Designing a minibinder for a Chitiniphilus superoxide dismutase family protein

The target is a superoxide dismutase family protein from Chitiniphilus.

Target sequence: MKHLSLLLAAAFSLPALAATAPPITQLSPASGSQVRGGVTLIDTADGLRVAGEITGLSPGAHGFHVHVRGNCSAPDASSAGDHYNPDAHPHGDPDPSRHHAGDLGNIEADAQGRATVAVVVPGLTAADLKGRALVVHDKPDDLRTQPSGASGDRIACGVIH

Starting minibinder sequence: QPPFRFSDEQLAAMRRAYLELAARLRRARRRRGGRRRRRRRRRDEEEFARRLAAAMREAFEQQ

Co-folded model of the target and the binder:
Amino acid sequence: MKHLSLLLAAAFSLPALAATAPPITQLSPASGSQVRGGVTLIDTADGLRVAGEITGLSPGAHGFHVHVRGNCSAPDASSAGDHYNPDAHPHGDPDPSRHHAGDLGNIEADAQGRATVAVVVPGLTAADLKGRALVVHDKPDDLRTQPSGASGDRIACGVIH
Amino acid sequence: QPPFRFSDEQLAAMRRAYLELAARLRRARRRRGGRRRRRRRRRDEEEFARRLAAAMREAFEQQ
């Protein structure tokens, strides 16, 4: 069945009549951190847009990943399970890493510990991630070390609804 | 420890900001039309995402 509801130019951005913004994924501190924030996941013609704000970070780059289980109950977020990699692609930043569904790259925290999240992931939809978790890591993703870019501890976690 | 939560009022404000920004972007696209629509659309969507994140930051800071 074709998605004829997509006739409208803006249909991919928001369902106009059902008229709710996408849910906000709320990220809570893990591993004793003060990191917290909120992001939205929006299906667009170019892929999945992830937009929001995360605070309480040390300045600099932090790995930003999708993990398999939407369960942030463990204090270190180990309950979220492994990095989401359904196609078993290598972790990294080059074009193959854009197909690594759980690899959202790095977010950059400013001197005040705030990171603006503004990424589009081609080939991904909100439905692909429903029931998974978003995790912020303590260290930068080095974009080459398997499986998770040597990103260190999980310092924030939020369930994707 | 309960998970971090924005208040219901903050969430509503973020959703309103989201919907207002989306509507503005749709109006801007209709007026533009024409050449290089795919590349310009992508740039407009990137700007929209940054403005939405800023609106979320403002709501978050009001806690």

All structures and binding effects described here are predicted by computation, and none is measured in a laboratory.

What happens when the starting design, which serves as the first baseline, receives the mutation F4R? The prediction is essentially unchanged. F4 sits in a binder loop, where it packs against the target's S28 and R36 and forms a backbone hydrogen bond with S28. Arginine would bring a positive charge near R36, but the variant has no reliable modelled pose, so its contacts are unknown. The baseline stays.

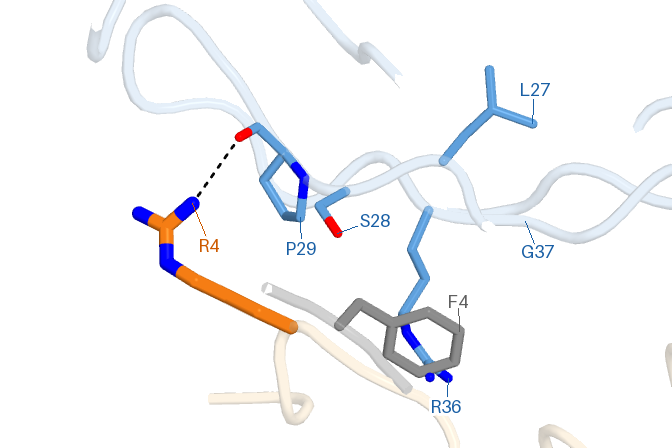
F4R is shown near the target's S28 and R36, with the old side chain in gray, the new one in orange and target residues in blue. The close-ups each come from a single predicted structure, whose polar contacts are dashed; the text goes by what most predictions agree on, which may be fewer bonds.

How does A49D, in the binder's second helix, compare? It comes out level in the prediction. The alanine rests against the target's R49, while the aspartate forms a salt bridge with that arginine and touches target A118. Nearby contacts rearrange, and binder F60 loses its packing on target R36. These changes may offset the new charge pair, and the mutation is not kept.

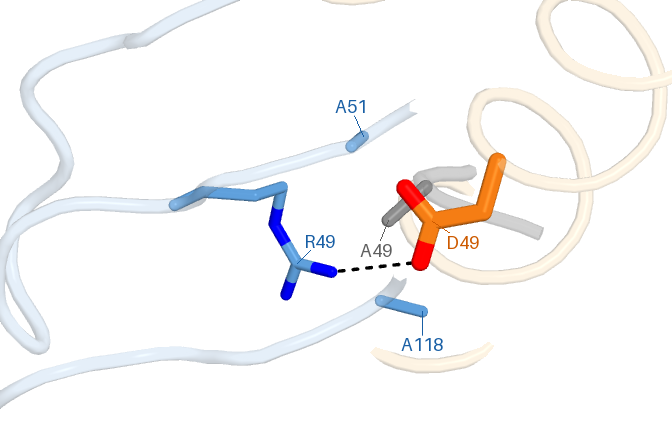
A49D is shown with the target's R49, A51 and A118.

What does R5Y do in the binder's opening loop? It is expected to hurt. R5 only grazes the target's Q26, and the tyrosine variant cannot be placed with confidence, so the contacts do not explain the setback. Even a residue with little direct contact can matter to the prediction. R5 remains.

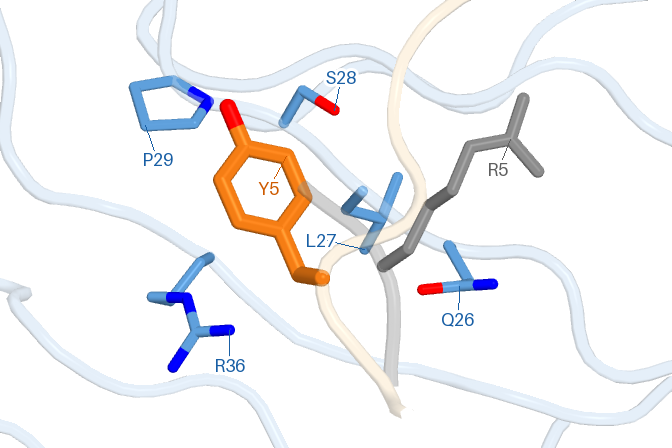
R5Y is shown beside the target's Q26, L27 and S28.

Where does L52S, in the second helix, leave the design? It comes out behind in the prediction. The leucine lies at the edge of contact with the target's T40, I42 and A51, and the serine variant has no dependable pose. Serine is smaller, more polar and less favorable in a helix, so it may weaken either this largely nonpolar patch or the binder's own fold. Leucine is retained.

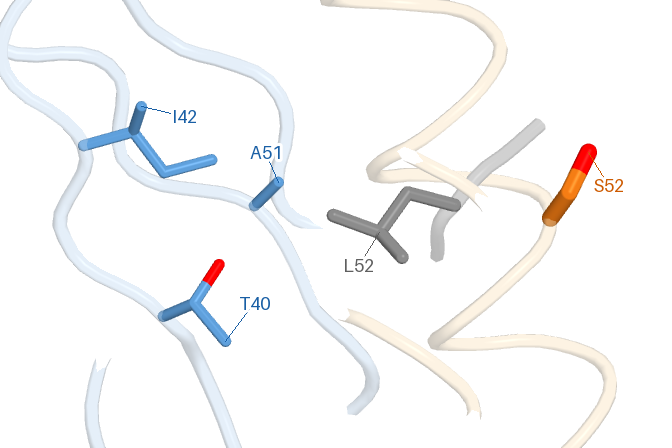
L52S is overlaid on the earlier design's pose, near the target's T40, I42 and A51.

What is the effect of R57L, further along that helix? The mutation is expected to hurt. R57 packs against the target's E53 and R114, forming a salt bridge with the first despite sharing a charge with the second. The variant's placement is uncertain, but leucine cannot pair with E53, which suggests that the attraction is worth more than the nearby repulsion costs. The baseline keeps R57.

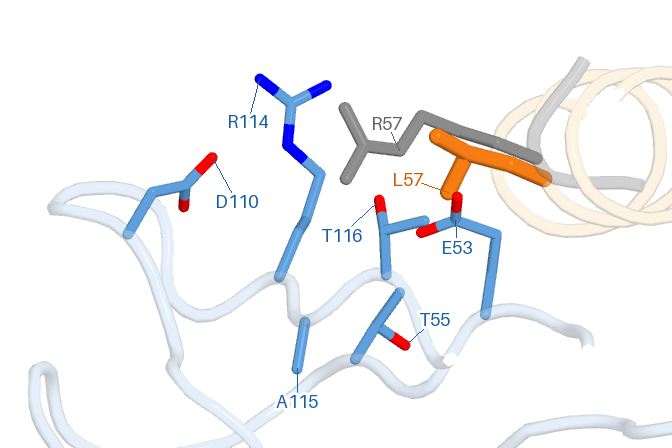
R57L is shown among the target's E53, D110 and R114.

How do A53Q and F60E fare together in the second helix? The pair comes out behind in the prediction. Binder A53 sits against the target's G52, and binder F60 covers target R36 and T55. No trustworthy pose emerges for the variant. Glutamine might crowd the close approach to G52, and glutamate gives up a broad nonpolar surface, but either mutation could be responsible. Both are dropped.

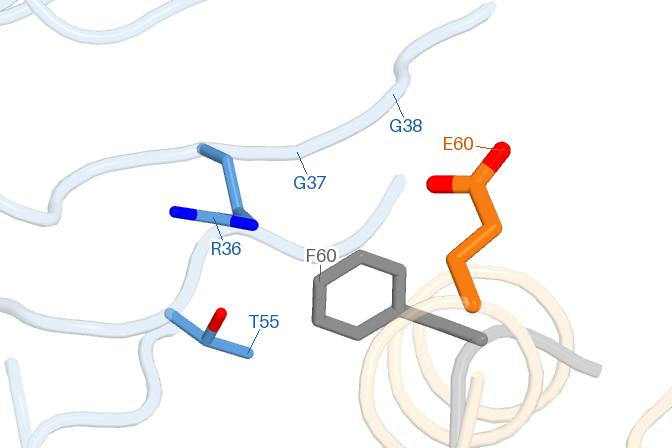
F60E is overlaid on the earlier design's pose, near the target's R36, G37 and T55.

What follows from E45S, earlier in the same helix? No real difference is expected. E45 packs on the target's R49 and makes a salt bridge and a backbone hydrogen bond with it, but also lies near the negative charge of target D46. Serine removes both the attraction and the repulsion. With no reliable pose for the variant, it is unclear why the result is even. The baseline is unchanged.

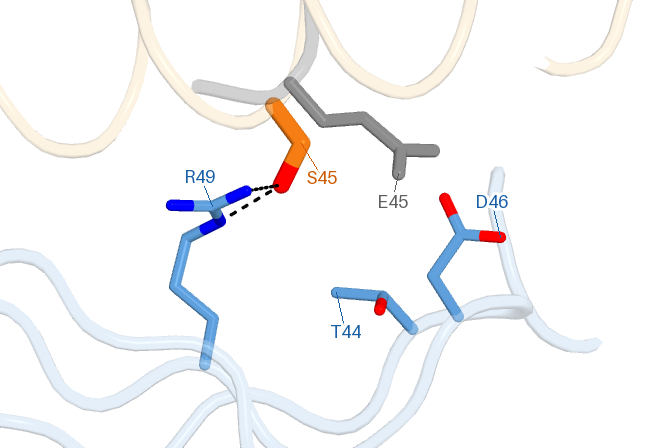
E45S is shown with the target's T44, D46 and R49.

How does the design respond to M56F in the second helix? It comes out far ahead in the prediction. Methionine packs against the target's I24, T40 and G52, and phenylalanine holds those contacts while also reaching G38 and V39. Glycines have no side chain, so they leave the target's strands exposed, and a flat, rigid ring probably covers that surface better than a flexible chain does. This design becomes the baseline.

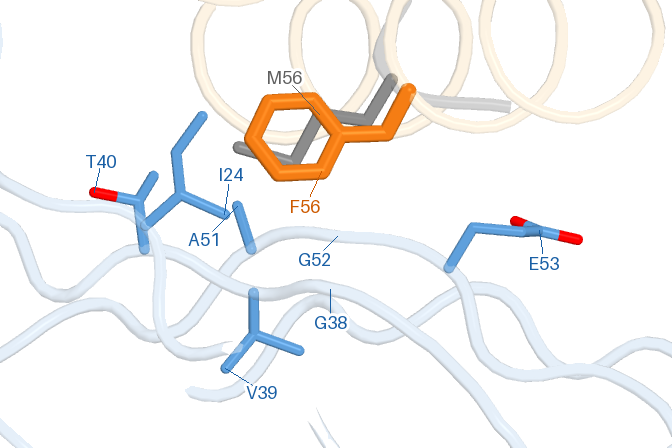
M56F is shown with the target's I24, G38, V39, T40 and G52.

With F56 in place, what does E45Q do? It is expected to hurt. The glutamate packs on the target's T44 and R49 and forms a salt bridge with the arginine, whereas glutamine only brushes those residues and target A16. Binder A53 gains contact with target T116, while binder F60 slips off target R36. Looser packing may contribute, since removing the charge with serine made no difference on the earlier baseline. E45 stays.

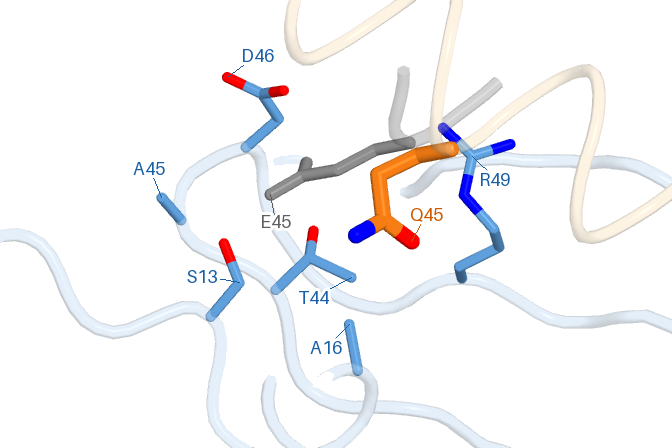
E45Q is shown near the target's A16, T44 and R49.

What about E46D at the neighboring binder position? This mutation is expected to help. The glutamate hardly reaches the target's R49, but the aspartate forms a salt bridge with it. Elsewhere, binder Y18 gains packing on target T20, binder R26 hydrogen bonds to the backbone of target A18, and binder E45 hydrogen bonds to target T44, although binder R42 loses its salt bridge with target D46. The shorter side chain seems to position the same charge better. E46D joins the baseline.

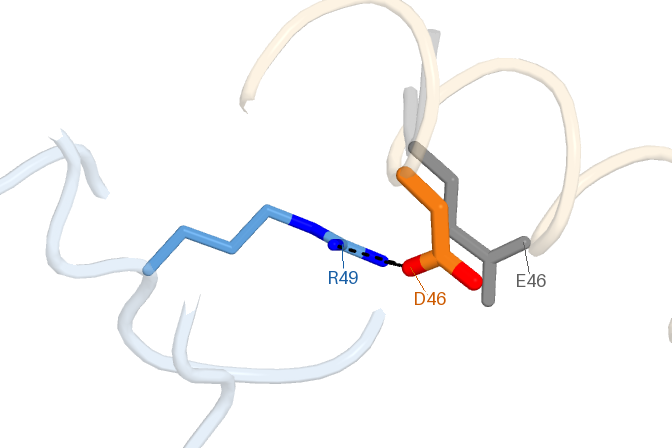
E46D is shown with the target's R49.

What results from combining F56Y and R57D? The design comes out far behind in the prediction. F56 lies on the target's strands around G38 and G52, and R57 now forms salt bridges with target E53 and D110. The variant has no credible pose. Tyrosine could push a hydroxyl into a snug site, and aspartate would put a negative charge near acidic residues, but their effects cannot be separated. Neither is carried forward.

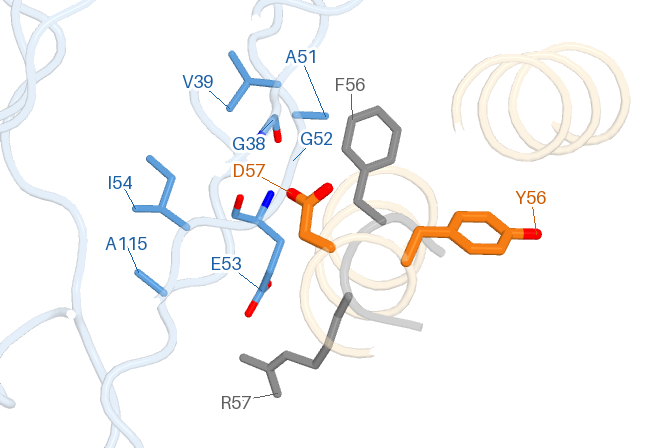
F56Y and R57D are overlaid on the earlier design's pose, near the target's G38, V39, G52 and E53.

How does E45F change the picture? It is expected to hurt. Phenylalanine still packs on the target's T44 and R49, but lacks the glutamate's hydrogen bond to T44 and salt bridge with R49. The pose also shifts: despite some new packing elsewhere, binder Y18 and R26 lose their hydrogen bonds to the target's backbone at A18 and L17, respectively. Those losses may outweigh what the ring offers. The baseline stands.

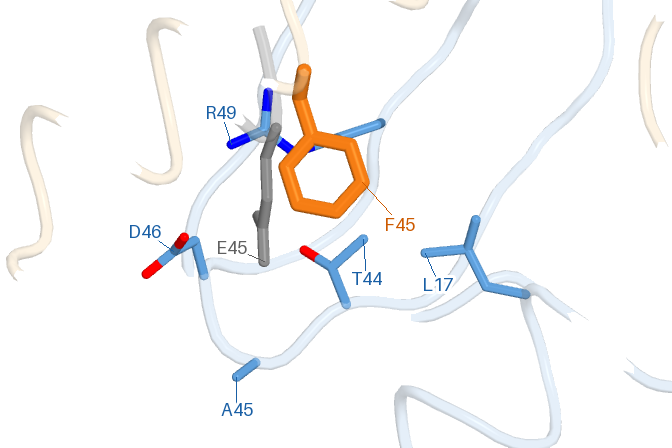
E45F is shown with the target's L17, T44, D46 and R49.

What does M14Q do in the binder's first helix? It comes out behind in the prediction. Both side chains pack against the target's I24, but a polar amide is probably a poorer partner for isoleucine than methionine is. Binder L52 gains contact with target I42, while binder E61 loses its salt bridge with target R114, which may also count. The mutation is set aside.

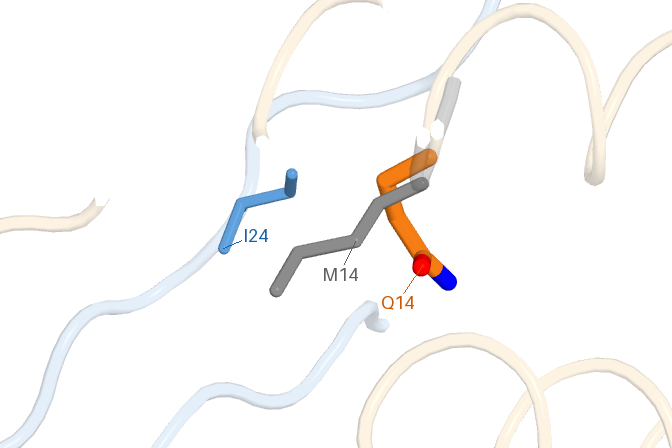
M14Q is shown beside the target's I24.

How do M14I and E45Y perform as a pair? Together they are expected to help. I14 keeps a nonpolar contact with the target's I24. Y45 gives up the glutamate's salt bridge and its hydrogen bond to target T44, but packs across target L17, T44, A45 and R49, makes a backbone hydrogen bond with R49, and puts no negative charge beside target D46. Binder L52 and F56 also gain contact with target I42 and E53, respectively. Broader packing is a plausible explanation, though neither mutation is tested alone, and E45F shows that a ring is not sufficient. Both enter the baseline.

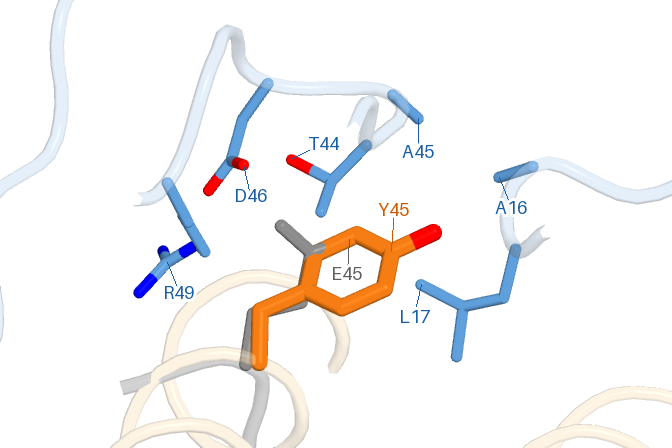
E45Y is shown with the target's L17, T44, A45 and R49.

What comes of R40Q together with A49I? The prediction barely moves. Binder position 40 has no lasting contact with the target as either residue. A49 only skims the target's R49 and A51, whereas isoleucine packs on both and on target I42 and A118. Binder R41 also gains a salt bridge with target D46. The contacts do not explain why this brings no benefit, and neither mutation is adopted.

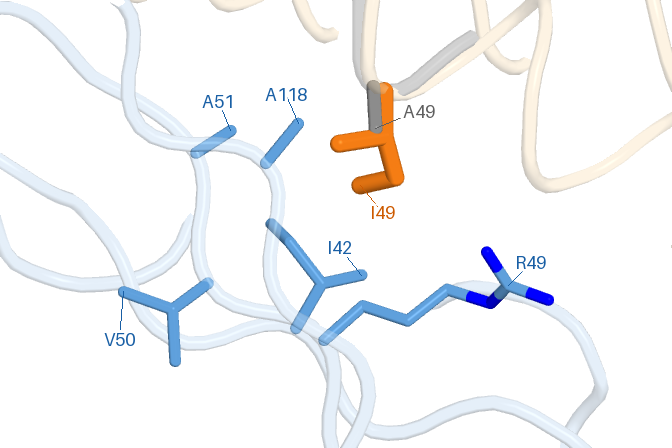
A49I is shown with the target's I42, R49, A51 and A118.

And if A49I is paired with F60M? The design comes out even in the prediction. I49 again packs on the target's R49, A51 and A118, and the salt bridge from binder R41 returns, but binder L52 loses contact with target I42. M60 touches the same target residues as phenylalanine: R36, G37, E53 and T55. Added bulk at binder position 49 again shows no clear advantage, so the baseline holds.

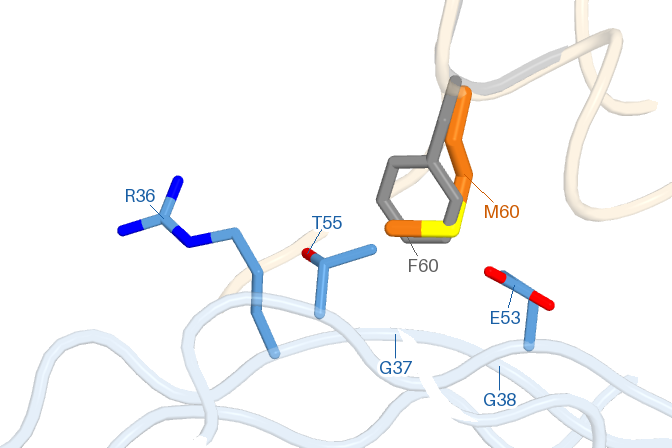
F60M is shown with the target's R36, G37, E53 and T55.

What is the effect of L19R in the first helix? It is expected neither to help nor to hurt. Leucine packs against the target's T20, while arginine makes only glancing contact with target A19. Giving up that packing at no apparent cost suggests that it is peripheral to the interface. L19 is kept.

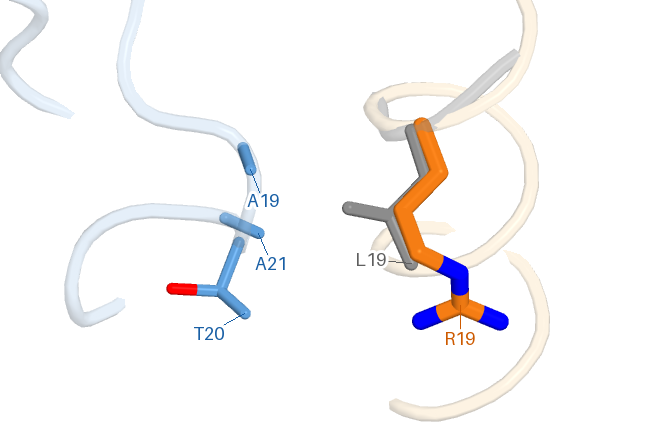
L19R is shown near the target's A19, T20 and A21.

How does F60M fare on its own? It ties with the baseline in the prediction. Methionine preserves the packing on the target's R36, G37, E53 and T55, which suggests that a sizeable nonpolar side chain can serve here without being aromatic. F60 stays.

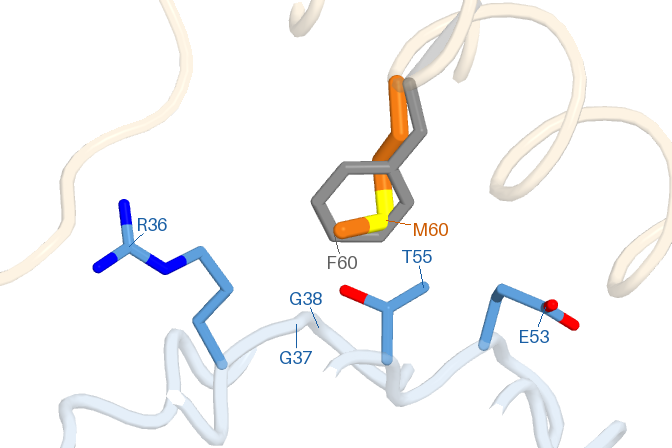
F60M alone is shown with the target's R36, G37, E53 and T55.

The best design overall carries M14I, E45Y, E46D and M56F. It comes out far ahead of the starting design in the prediction, and its interface is modelled with confidence.

Final sequence: QPPFRFSDEQLAAIRRAYLELAARLRRARRRRGGRRRRRRRRRDYDEFARRLAAAFREAFEQQ

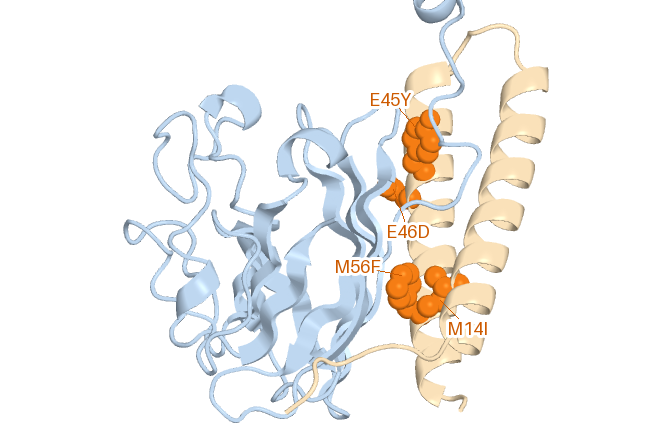
The final complex is shown with the target in pale blue, the binder in pale orange and the side chains that differ from the start as orange spheres.

The predictions favor a binder that covers the target's exposed strands with nonpolar side chains and sets complementary charges around them. The clearest preference is for phenylalanine at binder position 56, over target G38, V39, T40 and G52. Nearby, leucine is favored over serine at binder position 52, and position 60 accepts phenylalanine or methionine. Target I24 appears to suit a nonpolar partner at binder position 14. Binder F4, F6 and Y18 extend the modelled interface to target S28, Q26 and the loop around A21, though the latter two binder residues are never varied.

Among the charges, the predictions favor aspartate at binder position 46, facing target R49, and arginine at position 57, facing target E53 and D110. Tyrosine at binder position 45 is supported only in combination with I14. The mutations to avoid are R5Y, M14Q, E45Q, E45F, L52S and R57L, along with the pairs A53Q with F60E and, above all, F56Y with R57D. Extra contact at binder position 49, whether charged or nonpolar, brings no predicted gain.